# A nanobody against PTS sugar transporter subunit IIB

The target is PTS sugar transporter subunit IIB from Bacillales.

Target sequence: MKKIILACAAGMSTSILVSKMKKEATARSIELNIEAIPESTIKEELEAVTDSVIAILLGPQVRMRKKAVTEIAAPYGIPVDVIDTLAYGRGNGAAVLDQALKLAGENI

Starting nanobody, numbered sequentially along the chain: QWQLVESGGGLVQAGGSLRLSCTASGFTVSRVHIGWYRQTAGNEREWVAFIYIPGSIVYADSVEGRFTISRDNAKNTVYLQMNSLKPEDTAVYYCAARDVNNGLGRAITYWGQGTPVTVSS

Predicted starting complex, target first:
Amino acid sequence: MKKIILACAAGMSTSILVSKMKKEATARSIELNIEAIPESTIKEELEAVTDSVIAILLGPQVRMRKKAVTEIAAPYGIPVDVIDTLAYGRGNGAAVLDQALKLAGENI
Amino acid sequence: QWQLVESGGGLVQAGGSLRLSCTASGFTVSRVHIGWYRQTAGNEREWVAFIYIPGSIVYADSVEGRFTISRDNAKNTVYLQMNSLKPEDTAVYYCAARDVNNGLGRAITYWGQGTPVTVSS
Repeated sequence: MKKIILACAAGMSTSILVSKMKKEATARSIELNIEAIPESTIKEELEAVTDSVIAILLGPQVRMRKKAVTEIAAPYGIPVDVIDTLAYGRGNGAAVLDQALKLAGENI
Repeated sequence: QWQLVESGGGLVQAGGSLRLSCTASGFTVSRVHIGWYRQTAGNEREWVAFIYIPGSIVYADSVEGRFTISRDNAKNTVYLQMNSLKPEDTAVYYCAARDVNNGLGRAITYWGQGTPVTVSS
């Protein structure tokens, strides 16, 4: 299954954003696994994951980590970007889903 | 059947330039994330530069400002322009692509055979 990872600061709640993204994917009939994890756990997650990770989006509070996360994800060919700050602040699940799919090269 | 074929490697003096080419067959370079890795003897492969399907580009810190990746969709080819070369850039350079739509999981989907680059002092 294709997977989108949201990587956020420890102690940050993104469960509402993930829920809205899942609802939007379901409404579009797109089969996706969407999961938020702490940014610090990305290396272990990519080593263990069985899903096809197509994109990693960083929460704005960890935007300074984009370069380091890109280096972790590059051996897997996974693109990395920072969630659009406006979409993140509004909890706009559809916009964040669009951003992830565009980053992955998906045209849904 | 798919193939990635690298060319343009060779011997070059420090400070010089070299352009690597990677031509794809069996798939379209605009439909994959595609880029370059390099490997020195006794070490793991390290990524160098990638161009993603939408056109965004990333470079490893060690080459940023000196190397330029580009994609020519008409020729189904990706280039790596390597300027201001250093002896530390000596490696076998591999073209690599990930096709997220072919179901091969979380790994690079296609690898070339490699083109050796030697930078002498």

All structures and binding outcomes here are computed predictions, not measurements.

## Around the three CDR loops

Q: The binder's Asn101, in CDR3, hydrogen-bonds to target Lys2. What happens to binding if we introduce N101S?

A: Predicted binding decreases, so the starting design remains the parent sequence, the best so far. The candidate has no reliably modelled pose. Serine may be too short to replace the amide's hydrogen bond.

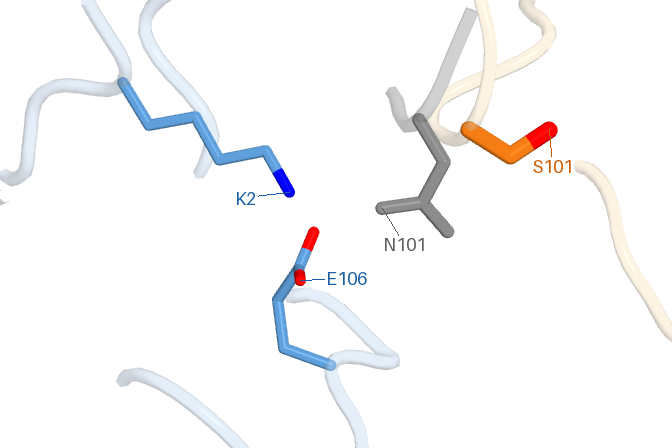
N101S near target Lys2 and Glu106, with the old side chain gray, the new one orange and target residues blue. These views use one predicted model apiece and draw its polar contacts as dashes; only those that persist from model to model count as bonds in the text.

Q: In CDR2, Tyr52 rests against target Ile78 and Pro79. Is the Y52L version a better binder than the parent sequence?

A: No, it is predicted to be poorer. Its placement is uncertain, but leucine may be a poor substitute for a flat ring on this nonpolar patch.

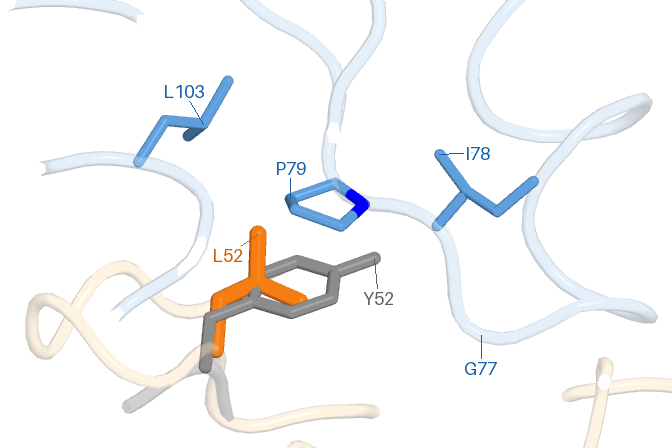
Y52L laid onto the parent's pose, with target Gly77, Ile78, Pro79 and Leu103.

Q: CDR3's Arg98 lies against target Gly77 and hydrogen-bonds to target Ser52 and the backbone of Val53 and Tyr76. Should R98T bind worse?

A: Yes, weaker binding is expected. No dependable pose emerges, though threonine probably cannot span the sites that arginine's long side chain reaches.

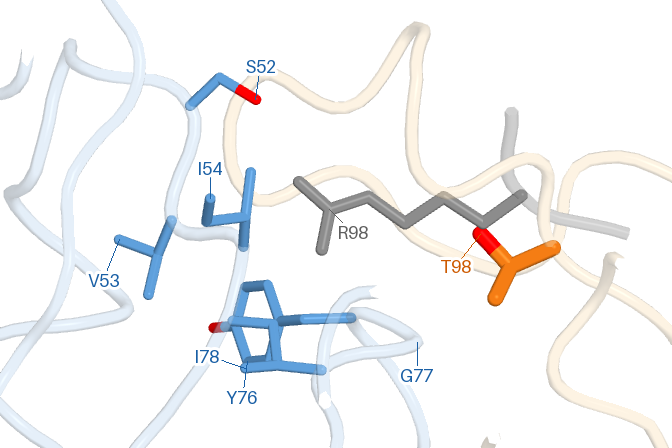
R98T with target Ser52, Val53, Tyr76 and Gly77.

Q: CDR1's His33 touches target Pro79 and Ala104, hydrogen-bonding to the latter's backbone. What does H33W do to binding?

A: Computed binding falls. The new contacts are uncertain, but tryptophan may be too bulky to fit as histidine does.

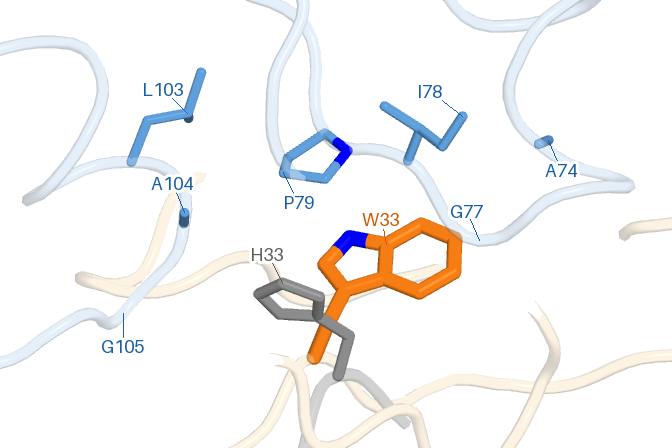
H33W with target Pro79, Leu103 and Ala104.

Q: Ala107 in CDR3 only grazes target Tyr76. Does A107F make a better binder?

A: No, a poorer one is predicted, with no clear bound arrangement. A nearby tyrosine need not mean there is room for another ring.

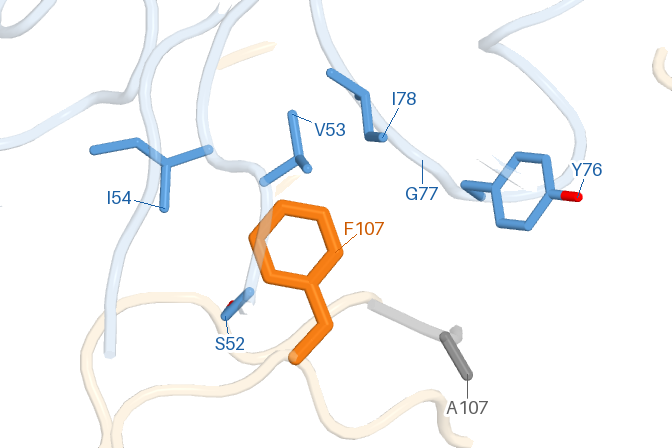
A107F laid onto the parent's pose, with target Ser52, Tyr76 and Gly77.

## CDR2 and neighbouring CDR1

Q: Return to the binder's Tyr52, against target Ile78 and Pro79. Should Y52F bind worse than the parent sequence?

A: No, it is predicted to bind better, and Y52F is carried forward. Phenylalanine keeps both contacts. The ring seems to be what matters, and removing the hydroxyl may spare the cost of stripping water from it.

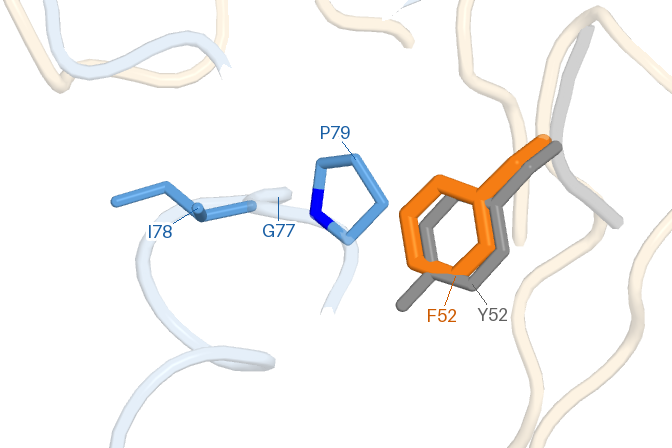
Y52F with target Gly77, Ile78 and Pro79.

Q: In this new parent, the binder's His33 still meets target Pro79 and Ala104. What happens with H33L?

A: Predicted binding drops sharply, and the candidate cannot be placed with confidence. Leucine lacks histidine's flat ring and polar nitrogens, either of which could matter.

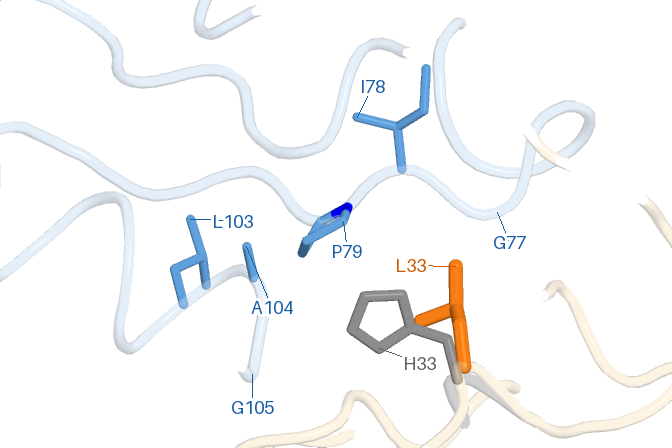
H33L laid onto the parent's pose, with target Pro79, Leu103 and Ala104.

Q: CDR2's Ile53 sits against target Gly105. Is the I53T version the better binder?

A: No, it is modelled as poorer. Threonine only brushes that glycine. Elsewhere, binder Trp47 leaves target Pro75, and binder Gly105 and Arg106 lose hydrogen bonds to target Ser52 and Val49, respectively. A smaller, more polar side chain probably covers this spot less well.

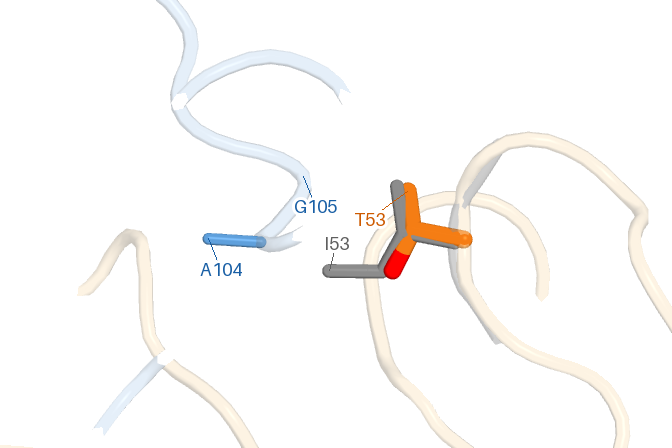
I53T with target Ala104 and Gly105.

Q: Take the same Ile53, against target Gly105. Should I53Y bind worse?

A: Yes, far worse by prediction, and without a trustworthy pose. Together with threonine, this suggests that a medium-sized aliphatic side chain suits the position.

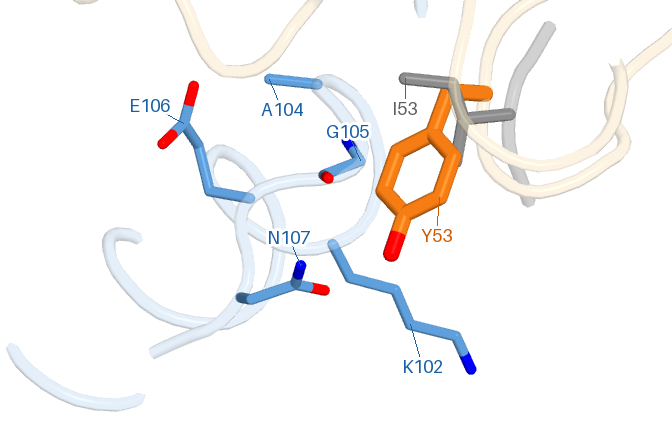
I53Y laid onto the parent's pose, with target Lys102, Gly105 and Asn107.

Q: H33Y changes the binder ring that touches target Pro79 and Ala104. How does binding respond?

A: Computed binding decreases greatly. The pose is unresolved, but tyrosine's longer side chain may crowd the site.

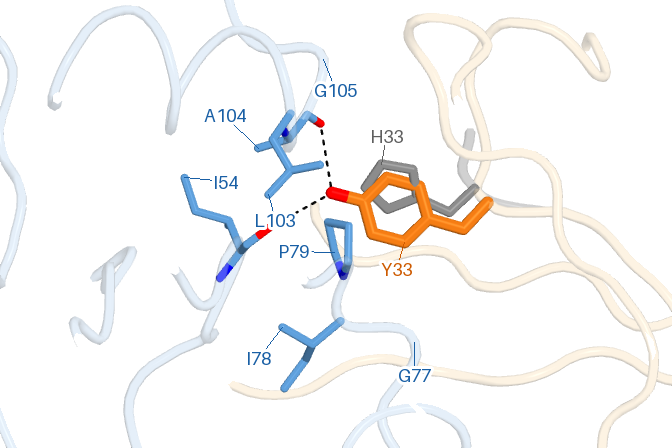
H33Y with target Ile54, Pro79 and Ala104.

Q: H33F replaces that histidine, beside target Pro79 and Ala104, with a purely nonpolar ring. Is this a better binder?

A: No, it is predicted to be much poorer, again with uncertain placement. Since tryptophan, leucine and tyrosine also lose, histidine's combination of compactness and polarity appears important.

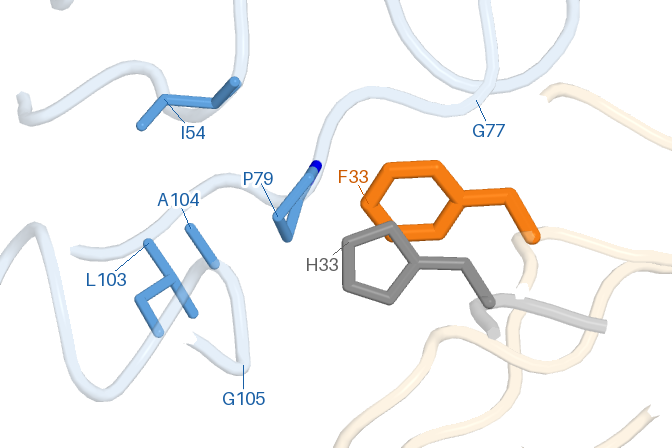
H33F with target Pro79, Leu103 and Ala104.

Q: The binder's Pro54, in CDR2, contacts target Leu103. Should P54Q bind worse?

A: No, predicted binding is about the same, and the parent sequence stays. Glutamine also contacts target Leu103, suggesting that proline's rigidity is dispensable.

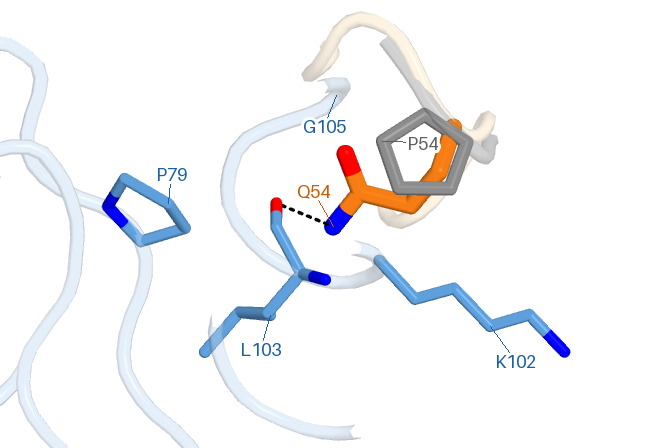
P54Q with target Pro79, Lys102, Leu103 and Gly105.

## CDR3 and CDR2

Q: CDR3's Val100 leans on target Ile54. What happens to binding with V100I?

A: Predicted binding increases, and V100I joins the parent sequence. Isoleucine keeps that contact and also reaches target Ala104 and Glu106, so its extra carbon plausibly fills spare space. In the framework, the backbone of binder Asp61 gains a hydrogen bond to target Glu71.

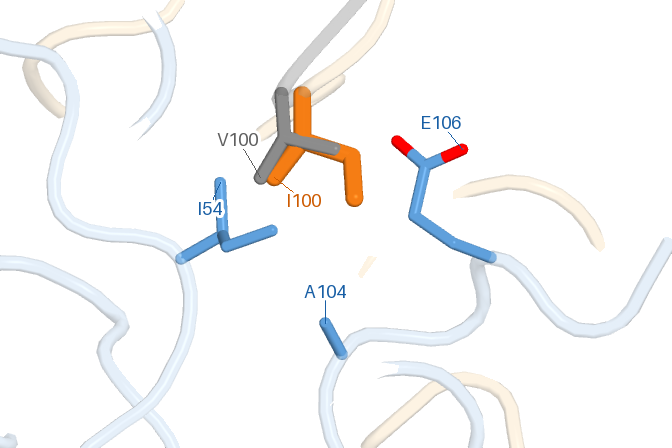
V100I with target Ile54, Ala104 and Glu106.

Q: Binder Pro54 still touches target Leu103. Is the P54I version better than the parent sequence?

A: Yes, it is the better binder in the model, and the mutation is kept. Isoleucine contacts target Lys102, Leu103 and Ile108. Broader nonpolar packing, which glutamine does not provide, likely outweighs the hydrogen bonds to target Glu71 that binder Trp47 and Asp61 lose.

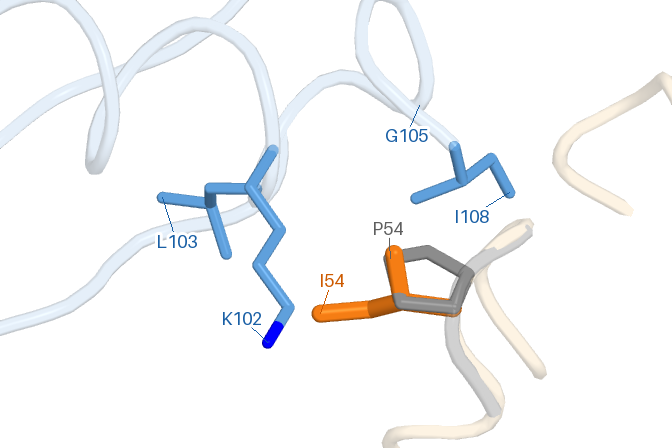
P54I with target Lys102, Leu103, Gly105 and Ile108.

Q: Binder Ile100 now nestles among target Ile54, Ala104 and Glu106. Should I100R bind worse?

A: Yes, it is expected to bind far worse. Arginine trades those contacts for packing and a backbone hydrogen bond at target Gly105, with no salt bridge to Glu106. Binder Arg98 also switches a hydrogen bond from target Gly77 to Tyr76. Lost hydrophobic packing is the likely cost.

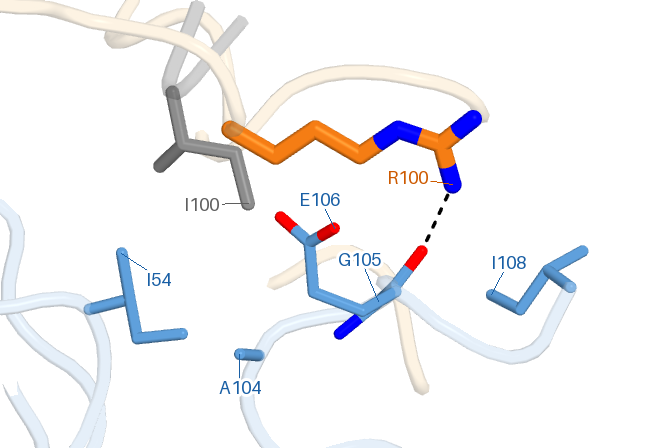
I100R with target Ile54, Ala104, Gly105 and Glu106.

Q: Thr109 in CDR3 makes no consistent contact with the target. What follows from T109F?

A: Computed binding rises, and T109F is carried forward. Phenylalanine settles against target Tyr76, and this new aromatic contact probably helps.

The surroundings shift too. Binder Arg98 gains a hydrogen bond to target Tyr76's backbone while losing those to Ser52 and Gly77. Binder Ile100's backbone bonds to target Lys2, binder Asn101 bonds to target Gly105's backbone, and binder Ile54 parts from target Lys102.

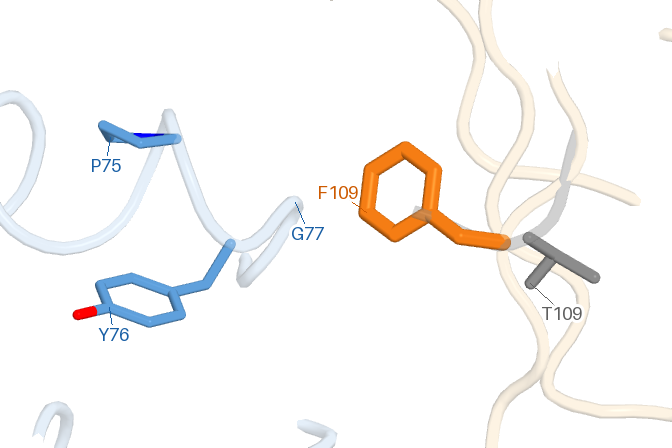
T109F with target Pro75, Tyr76 and Gly77.

Q: Binder Phe52 covers target Gly77, Ile78 and Pro79. Does restoring the hydroxyl with F52Y make a better binder?

A: No, a far poorer one is predicted. Tyrosine keeps the packing and even hydrogen-bonds to target Ile78's backbone, while CDR3 gains bonds to target Met1 and Ser52. However, binder His33 loses its bond to target Ala104, and binder Ile100 loses contact with target Ile54 and Ala104. Accommodating the hydroxyl may pull the binder away from more valuable contacts.

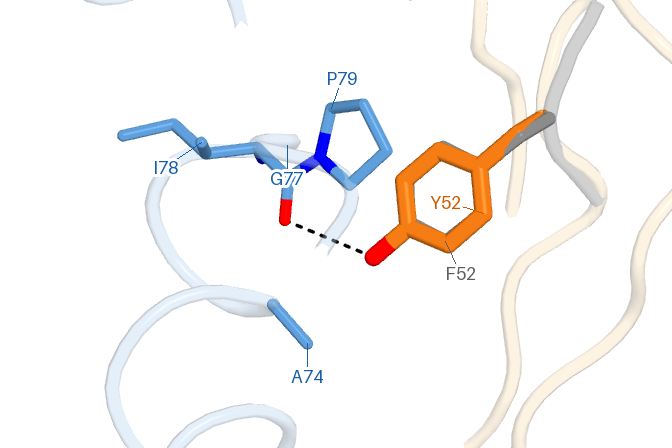
F52Y with target Ala74, Gly77, Ile78 and Pro79.

Q: Binder Asn101 now hydrogen-bonds to the backbone of target Gly105 and Asn107. Should N101S bind worse in this setting?

A: Yes, the prediction is far worse. Serine holds no steady contact. Binder His33 loses its bond to target Ala104, binder Gly105 loses its bond to target Lys2, and binder Ile100 exchanges target Ile54 for target Gly105. New bonds from binder Arg98 to target Ser52 and Gly77 apparently cannot compensate. Asparagine's reach seems useful in both settings, although its partners differ.

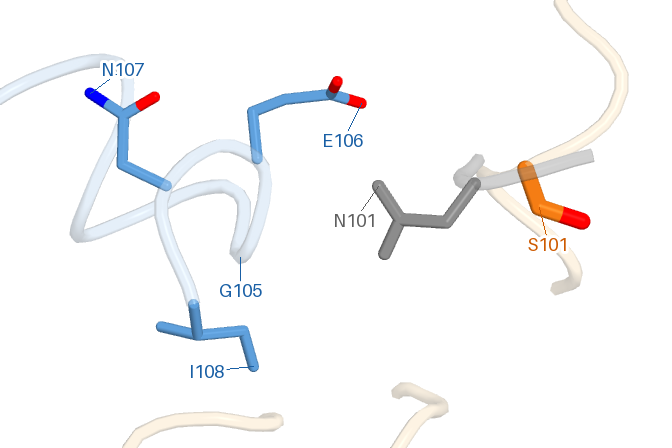
N101S with target Gly105, Glu106, Asn107 and Ile108.

## The whole interface

The best design carries Y52F+P54I+V100I+T109F. It is predicted to bind far better than the starting nanobody, and its interface is modelled with confidence.

Final sequence: QWQLVESGGGLVQAGGSLRLSCTASGFTVSRVHIGWYRQTAGNEREWVAFIFIIGSIVYADSVEGRFTISRDNAKNTVYLQMNSLKPEDTAVYYCAARDINNGLGRAIFYWGQGTPVTVSS

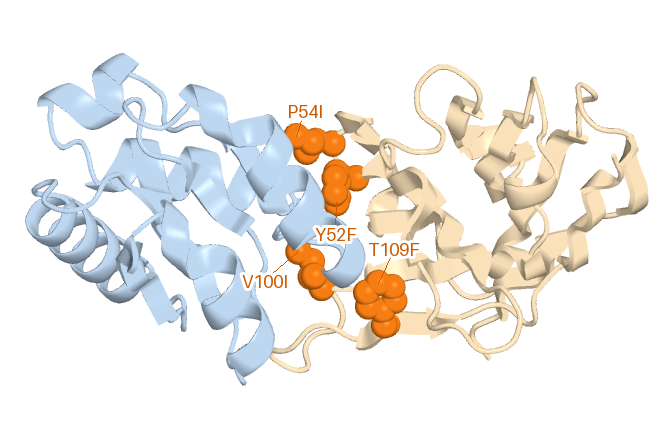
The final complex, with the target pale blue, the binder pale orange and side chains that differ from the start as orange spheres.

The predictions favor well-fitted nonpolar side chains on the binder: Phe52 over target Gly77 to Pro79, Phe109 against target Tyr76, Ile53 and Ile54 along the target's C-terminal stretch, and Ile100 against target Ile54 and Ala104.

They also favor keeping binder His33, Arg98 and Asn101, polar side chains that hydrogen-bond to the target's backbone. Framework Tyr37, Trp47 and Val58 meet the target helix around Thr70 to Pro75, and binder Asp61 forms a salt bridge with target Lys67, though no candidate tests these positions.

On the binder, the predictions argue against bulky or purely nonpolar replacements at 33, leucine or tyrosine at 52, threonine or tyrosine at 53, short side chains at 98 and 101, arginine at 100 and phenylalanine at 107. They also disfavor gaining a hydrogen bond at the expense of the packing around position 100.